# Fitting a nanobody to a DUF3850 domain

The surface this nanobody covers on its target, a DUF3850 domain-containing protein from Acinetobacter, takes in a helical face, the loop leading into it and a neighbouring patch of strands. Every structure and binding outcome here is a computed prediction, and none comes from an experiment.

Target sequence: MDLIEKYGSYDAAKAKQQELSKMAADPRLLFVGNIIKEIGEIEIGLLDYRRQHNIFEVGDKVVFKNVEKFKDNMLQVAHIELQKVLDIKSGLNGYTSFDELRHAEPEELEAGKRLEVNQ

Starting nanobody: QWQLVESGGGLVQAGGSLRLSCTASGFTVSEYITGWYRQTAGNEREWVAFIDGDSVPIYADSVKGRFTISRDNAKNTVYLQMNSLKPEDTAVYYCATIDLEGEIETRYWGQGTPVTVSS

Backbone model:
């Protein structure tokens, strides 16, 4: 289901996800599994939207676009305003322009690194 | 019978990294929601990250951009890569599996693995 169609906007979907996340954290809830599944469904939609619009959020898995300038390591966005990234394997921090980055493709997520396809 | 066994906890300096493992036996981990909670002294358990068979991973806001959950189906194991650790991440980390397919939601717990992050 299209994220915008179901929730109205990217921001509305994020707000719903935050609401559900607070509910899932409540230790008094007897039934949290379906809440966790809906959080996951929203996350898929939010991620698809960000991929389509070249938007980055904290936690996004990214790789460098320029294969000749940068290595193939998988990074995670750690801070937007500081332009901070984190190497997932080593845990080391780095700073780079987000113009140098793209979202990792599904095959790259599985491999844990940038792949040669299209690069 | 169903069992979850955690490993990988220990003492680490702030800014450091640890990788936790949770190996399941008696069931196929990818068929259920599996993830991590943590508990500090005097507090209730709080959720950290979850993954299910068909969804992207989800994270608590406090660990987004620093922690990565993943699953190795061949080893029936779920991992939590913890990077840029802070003293407030000090807790006992519990692997948990949520079974939704019965008449009642059941949560299965490991024994826990302690993590201490020193400044």
């Amino acid at each position: 289901m299209d994220l915008i169609e179901k929730y109205g906007s990217y921001d509305a979907a994020k707000a719903k996800q935050q609401e559900l996340s607070k509910m899932a954290a409540d230790p008094r809830l007897l039934f949290v599994g379906n809440i966790i599944k809906e959080i996951g469904e929203i996350e898929i939609g939010l991620l698809d939207y960000r991929r389509q619009h070249n938007i980055f959020e904290v936690g996004d898995k990214v790789v460098f676009k320029n294969v000749e300038k940068f290595k193939d390591n998988m990074l995670q966005v750690a801070h937007i305003e500081l332009q901070k990234v984190l190497d997932i394997k080593s845990g080391l921090n780095g700073y780079t322009s987000f113009d140098e980055l793209r979202h990792a493709e599904p095959e790259e997520l599985e491999a844990g690194k940038r792949l040669e396809v299209n690069q | 019978q169903w069992q979850l066994v955690e490993s990988g906890g220990g003492l680490v300096q702030a800014g450091g990294s640890l990788r936790l493992s949770c190996t399941a036996s008696g069931f196929t981990v990818s068929e259920y929601i599996t993830g991590w909670y943590r508990q500090t002294a005097g507090n209730e358990r709080e959720w950290v990250a979850f993954i299910d068979g068909d969804s992207v991973p989800i994270y608590a806001d406090s660990v987004k951009g620093r922690f990565t959950i993943s699953r190795d189906n061949a080893k029936n194991t779920v991992y939590l890569q913890m990077n840029s650790l802070k003293p407030e991440d000090t807790a006992v980390y519990y692997c948990a599996t949520i079974d939704l397919e019965g008449e009642i939601e059941t949560r299965y717990w490991g024994q826990g693995t302690p993590v201490t992050v020193s400044s």

Residues are numbered sequentially along each chain, with no antibody numbering scheme. Each step makes one substitution in the binder and is compared with the baseline, the best design up to that point.

## CDR2 and the helical face

Problem: Does Val56→Trp weaken or strengthen the binder's grip on the target?

Solution: It weakens the predicted grip. Valine rests against the target's Glu43 and Ile44, whereas the tryptophan variant cannot be placed reliably. The indole may be too bulky this close to the helix.

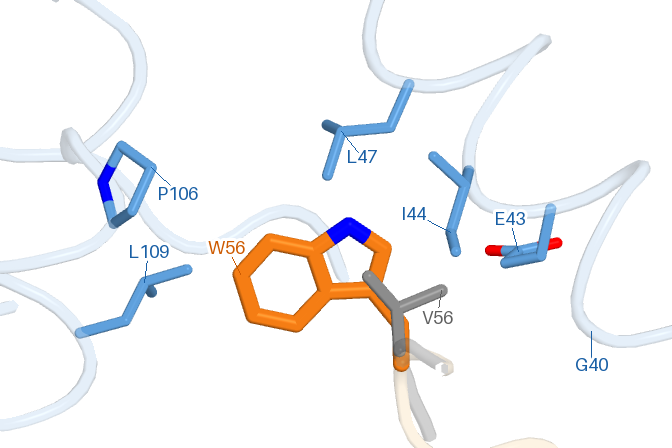
Val56→Trp, with the old side chain in gray, the new one in orange, and target residues including Gly40, Glu43 and Ile44 in blue. Here and below, any dashes link polar atoms that lie close in one sampled model; only those that persist from model to model count as bonds in the text.

Problem: Suppose we introduce Ile58→Thr. What happens to binding?

Solution: Predicted binding decreases. Isoleucine meets the target's Ile39, and no dependable binding arrangement emerges with threonine. A shorter, more polar side chain is probably a poorer partner for that hydrocarbon surface.

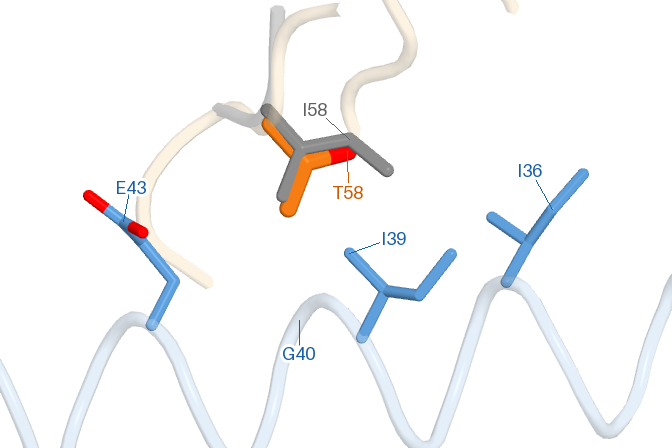
Ile58→Thr beside target Ile36, Ile39, Gly40 and Glu43.

## CDR3 and the start of the helix

Problem: Would Leu100→Asn strengthen the binder's hold?

Solution: No, modelled binding stays roughly where it was, and the baseline keeps leucine. Leucine lies against target Gly33 and Lys37, while asparagine only grazes these and Asn34. That packing apparently contributes little.

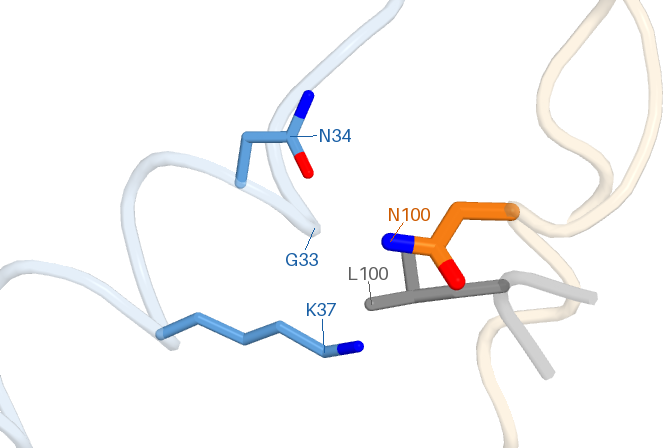
Leu100→Asn with target Gly33, Asn34 and Lys37.

Problem: Does Glu105→Phe loosen or tighten the grip?

Solution: It is predicted to loosen it. Glutamate sits against target Phe31 and Val32 and hydrogen bonds to the backbone of Val32 and Gly33. Phenylalanine's side chain cannot make those bonds, which may be why the variant's placement is uncertain.

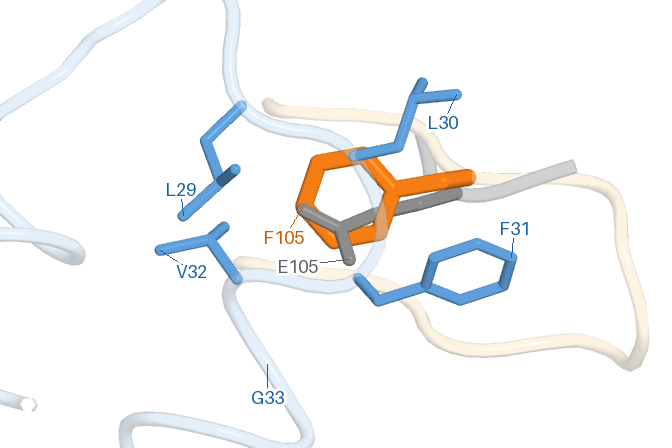
Glu105→Phe with the target stretch from Leu29 to Gly33.

## CDR2 beside the strands

Problem: What happens to binding with Pro57→Glu?

Solution: Computed binding increases greatly, and this variant becomes the baseline. Proline only brushes target Glu43, but glutamate forms a salt bridge with Lys61 on a target strand. Binder Ile58 also gains contact with target Gly40, and binder Arg66 a backbone hydrogen bond to target Gln76, while binder Ile33 leaves target Gly33. The charge pair is the likeliest cause, though removing proline may also free the backbone.

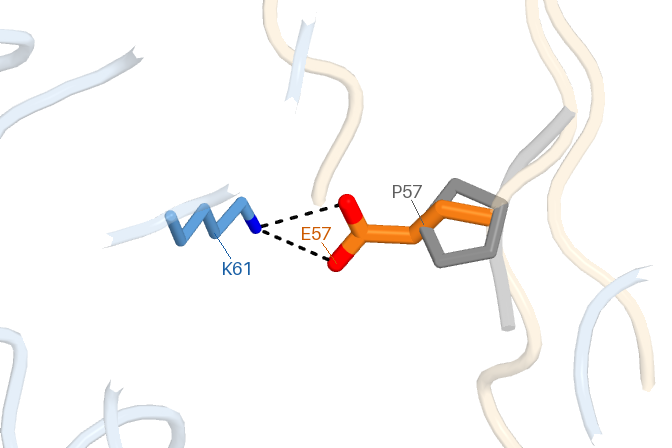
Pro57→Glu with target Lys61.

## CDR3 along the target loop

Problem: Would Ile98→Arg strengthen the grip?

Solution: No, it weakens the modelled grip. Isoleucine touches target Gly33. Arginine reaches target Pro27 and Val32 and hydrogen bonds to the backbone of Ala24, Asp26 and Leu29. However, the hydrogen bonds from binder Phe67 to target Gln76 and binder Glu105 to target Gly33 disappear, suggesting that accommodating arginine disturbs the wider fit.

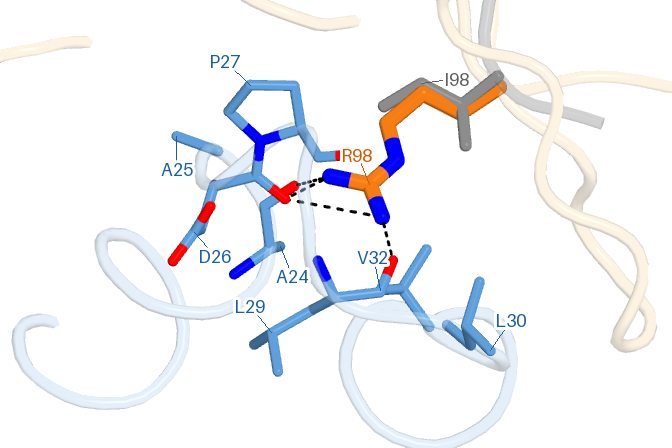
Ile98→Arg near target Ala24, Asp26, Pro27, Leu29 and Val32, with the old binder laid onto the new pose.

Problem: Does Arg107→Ile weaken or strengthen binding?

Solution: It strengthens predicted binding and joins the baseline. Arginine hydrogen bonds to the backbone of target Leu30, whereas isoleucine scarcely reaches target Val32. These contacts do not explain the gain.

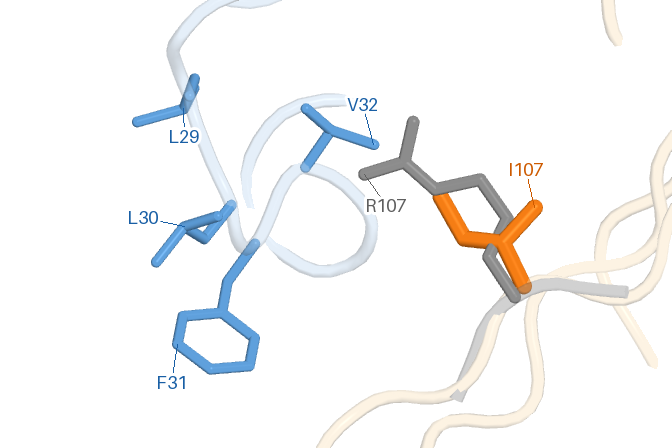
Arg107→Ile with target Leu29, Leu30, Phe31 and Val32.

## The CDR2 turn

Problem: If we introduce Asp54→Glu, what happens to binding?

Solution: Computed binding stays put, so aspartate remains. Neither residue makes lasting contact with the target, and the charge is the same, so there is presumably little for the interface to respond to.

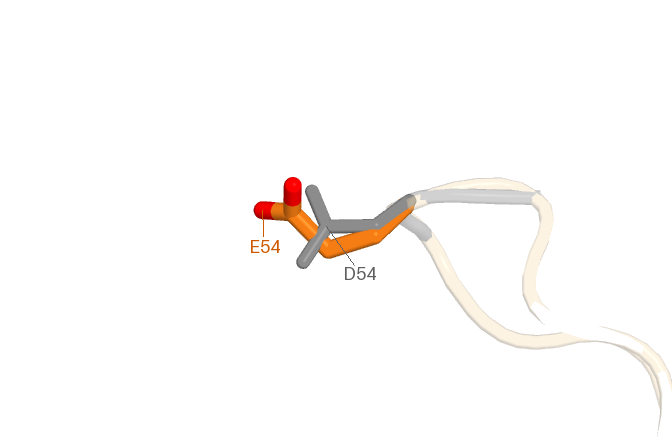
Asp54→Glu, with no target residue close enough to be drawn.

## Along the helix from end to end

Problem: Would Glu105→Ile give a firmer grip?

Solution: No, the predicted grip is far weaker. The variant has no trustworthy pose, so its contacts are unknown. Like phenylalanine, isoleucine lacks the oxygens with which glutamate can bond to the backbone of target Val32 and Gly33.

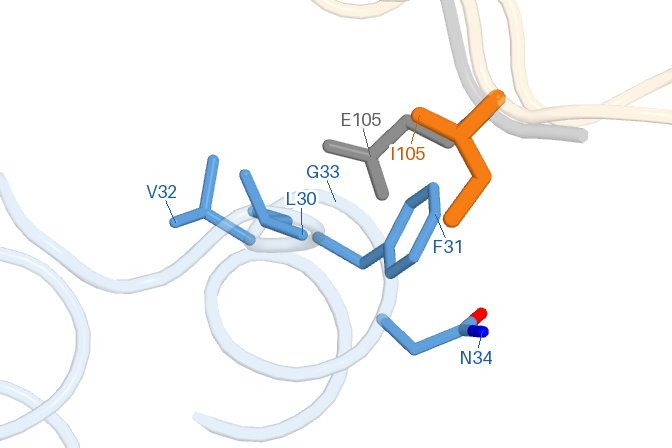
Glu105→Ile near target Phe31, Val32 and Gly33, with the variant laid onto the earlier design's pose.

Problem: Does Val56→Gln weaken or strengthen the hold?

Solution: It greatly weakens the modelled hold. In this baseline valine contacts target Gly40 and Ile44, and so does glutamine, although binder Thr68 loses a hydrogen bond to target Gln76. The local contacts leave the drop unexplained, but a polar amide may be costly to bury here.

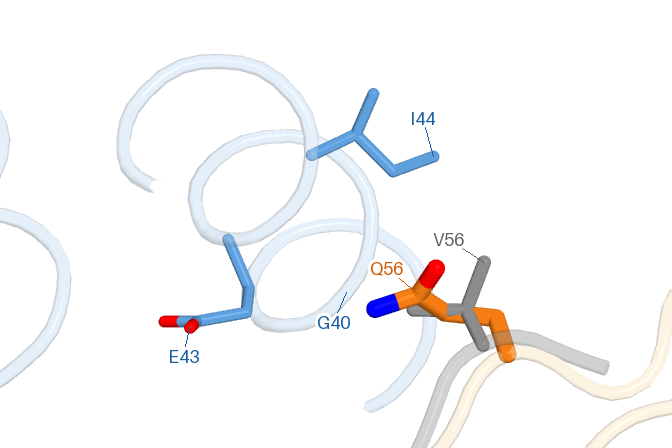
Val56→Gln with target Gly40, Glu43 and Ile44.

Problem: What happens when Ile58→Thr is made in the present baseline?

Solution: Predicted binding decreases sharply. Isoleucine now spans target Ile36, Ile39 and Gly40, while threonine reaches only Ile39. The backbone bond between binder Arg66 and target Gln76 also goes. Threonine seems unable to cover this nonpolar patch.

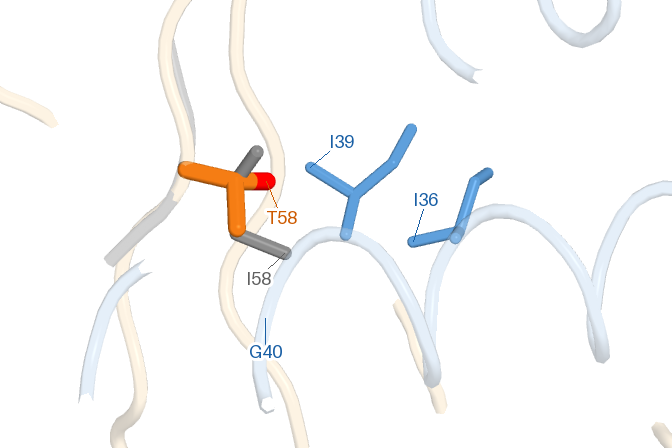
Ile58→Thr with target Ile36, Ile39 and Gly40.

Problem: Would Glu105→Leu strengthen binding?

Solution: No, computed binding is much weaker. Leucine lies against target Phe31, Gly33 and Asn34 but loses glutamate's bonds to the target backbone. Contacts shift elsewhere too: binder Tyr37 replaces binder Glu44 against target Pro27, and binder Thr68 loses its bond to target Gln76. Nonpolar packing appears to be no replacement for hydrogen bonding here.

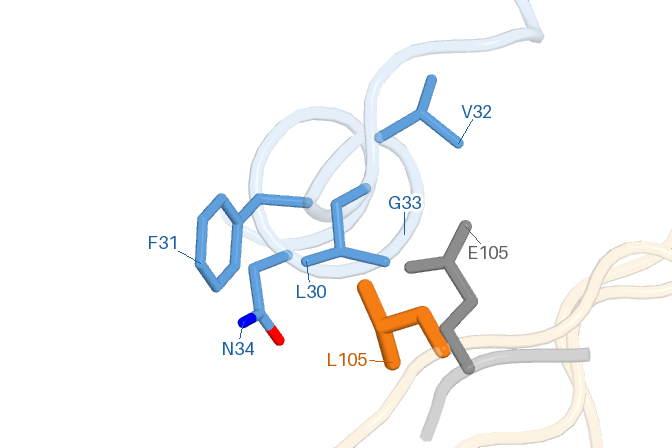
Glu105→Leu with the target stretch from Leu30 to Asn34.

Problem: Does Asp52→Tyr loosen or tighten the grip?

Solution: It tightens the predicted grip and is carried into the baseline. Aspartate has no consistent partner, whereas tyrosine lies over target Lys37 and Gly40 and hydrogen bonds to the Lys37 backbone. Binder Ile33 regains target Gly33, though binder Ile58 and Glu105 each lose some packing. Glycine has no side chain, so it plausibly leaves room for a ring against the helix.

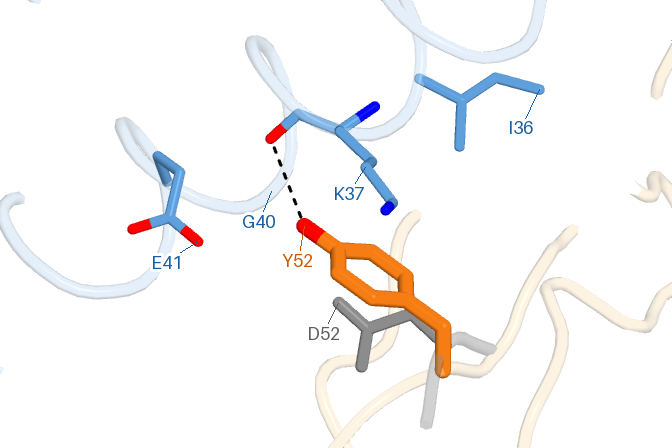
Asp52→Tyr with target Ile36, Lys37, Gly40 and Glu41.

Problem: Suppose we make Val56→Lys. How does binding respond?

Solution: Modelled binding falls steeply. Lysine keeps valine's contact with target Ile44 but loses Gly40. Binder Ile33 comes away from target Gly33 and Ile36, and framework contacts rearrange. Taken with tryptophan and glutamine, this suggests a site suited to a compact, nonpolar residue.

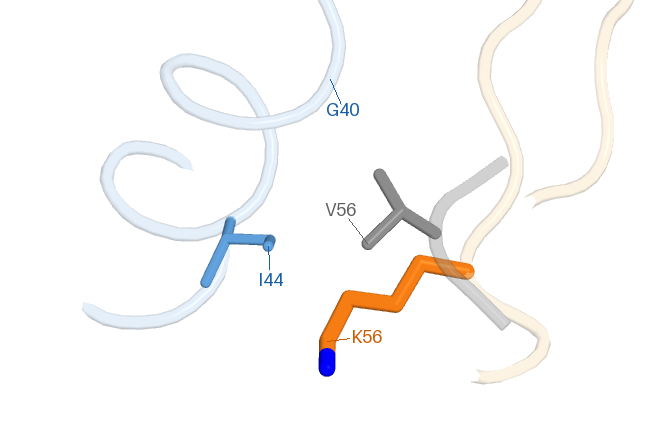
Val56→Lys with target Gly40 and Ile44.

Problem: Would Ile58→Asn improve the hold?

Solution: No, the expected hold is far weaker. Isoleucine touches target Ile36 and Ile39, and asparagine keeps only Ile39. Binder Ile104 also loses target Phe31, while binder Glu105 regains packing against target Val32. As with threonine, a polar residue seems a poor match for the target's isoleucines.

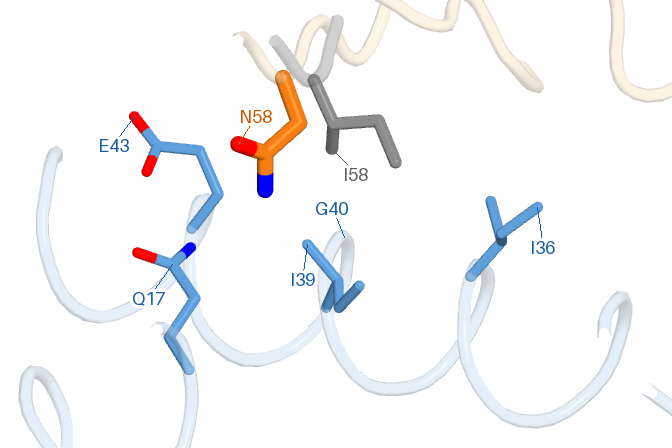
Ile58→Asn with target residues including Ile36, Ile39 and Gly40.

## Between the strands and the helix

Problem: Does Glu57→Arg weaken or strengthen the grip?

Solution: It severely weakens the predicted grip. The salt bridge to target Lys61 vanishes, and arginine merely skims target Glu43 and Leu109. Binder Thr68 and Ile104 also lose packing, though binder Leu100 gains some. A positive charge near lysine is likely unfavorable, which supports charge pairing as glutamate's contribution.

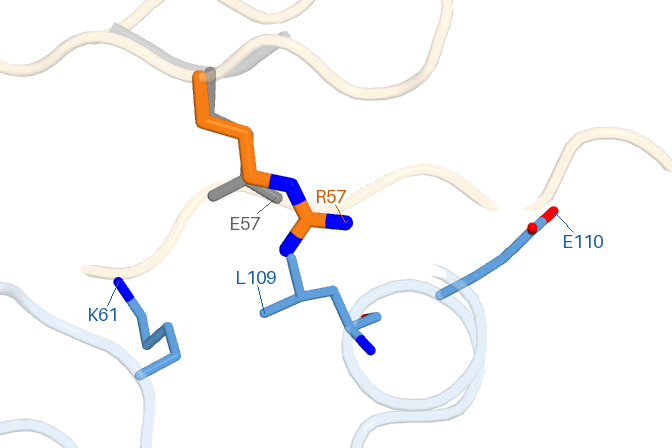
Glu57→Arg with target Lys61, Leu109 and Glu110.

Problem: What does Tyr52→Trp do to binding?

Solution: Computed binding is essentially unchanged, and tyrosine stays. Tryptophan covers target Ile36, Lys37 and Gly40 without tyrosine's hydrogen bond to the backbone. Aromatic packing may matter more than that bond, or the larger ring may compensate for its loss.

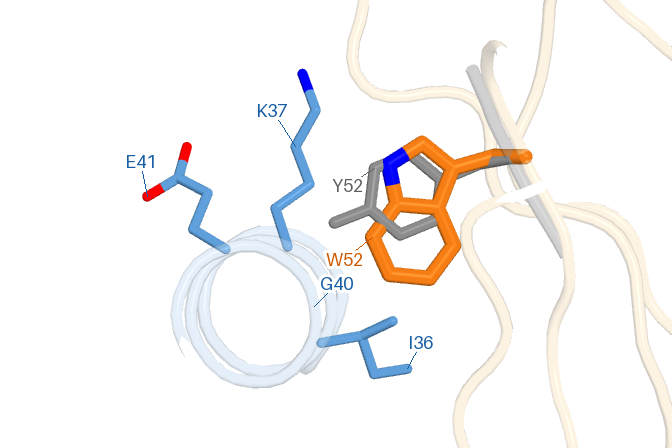
Tyr52→Trp with target Ile36, Lys37, Gly40 and Glu41.

## The base of CDR3

Problem: Would Ile98→Arg strengthen the grip of the present baseline?

Solution: No, it greatly weakens the predicted grip. Arginine trades isoleucine's contact with target Gly33 for contact with Val32 and a hydrogen bond to the Leu29 backbone. Binder Tyr52 gains target Ile36, but binder Ile33, Glu44 and Trp47 lose target Lys37, Pro27 and Ala24, respectively. Again, the long charged side chain seems to bond at its neighbours' expense.

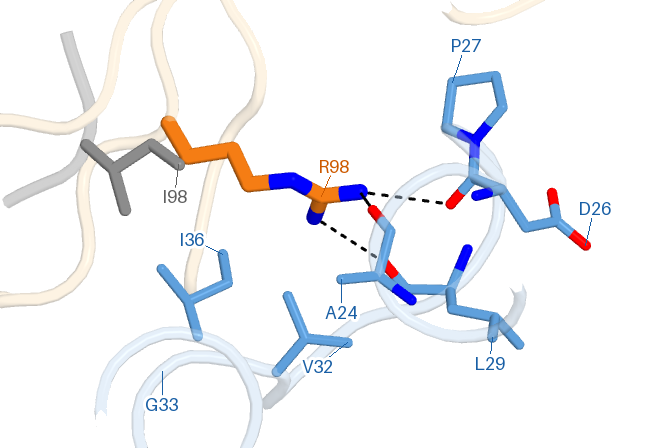
Ile98→Arg with target residues including Leu29, Val32 and Gly33.

## The whole interface

The best design of the series is Asp52→Tyr/Pro57→Glu/Arg107→Ile. It is predicted to bind far better than the starting nanobody, and its interface is modelled with confidence.

Final nanobody: QWQLVESGGGLVQAGGSLRLSCTASGFTVSEYITGWYRQTAGNEREWVAFIYGDSVEIYADSVKGRFTISRDNAKNTVYLQMNSLKPEDTAVYYCATIDLEGEIETIYWGQGTPVTVSS

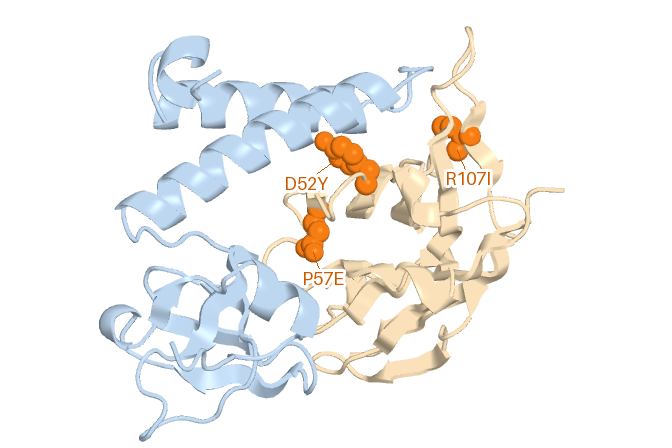
The final complex, with the target in pale blue, the binder in pale orange and the side chains that differ from the start as orange spheres.

Along the target's helix, the predictions favor close nonpolar packing from CDR2: a compact valine at binder position 56, isoleucine at 58, and an aromatic ring at 52, where tyrosine and tryptophan do about equally well. On either side they favor glutamate, at binder position 57 to pair with target Lys61 and at 105 to bond with the backbone of target Val32 and Gly33.

Isoleucine is preferred to arginine at binder positions 98 and 107, although the reason at 107 is unclear. Positions 54 and 100 tolerate the substitutions tried. The binder's framework also contacts the target, with Phe67 and Thr68 bonding to target Gln76 and Asn83 to the backbone of target Ile88, but no step tests these residues.

The predictions argue against bulky or long polar side chains at binder position 56, small polar ones at 58, a positive charge at 57 or 98, and hydrophobic replacements at 105. They also favor judging a substitution across the whole interface, since a new hydrogen bond can come with a poorer fit elsewhere.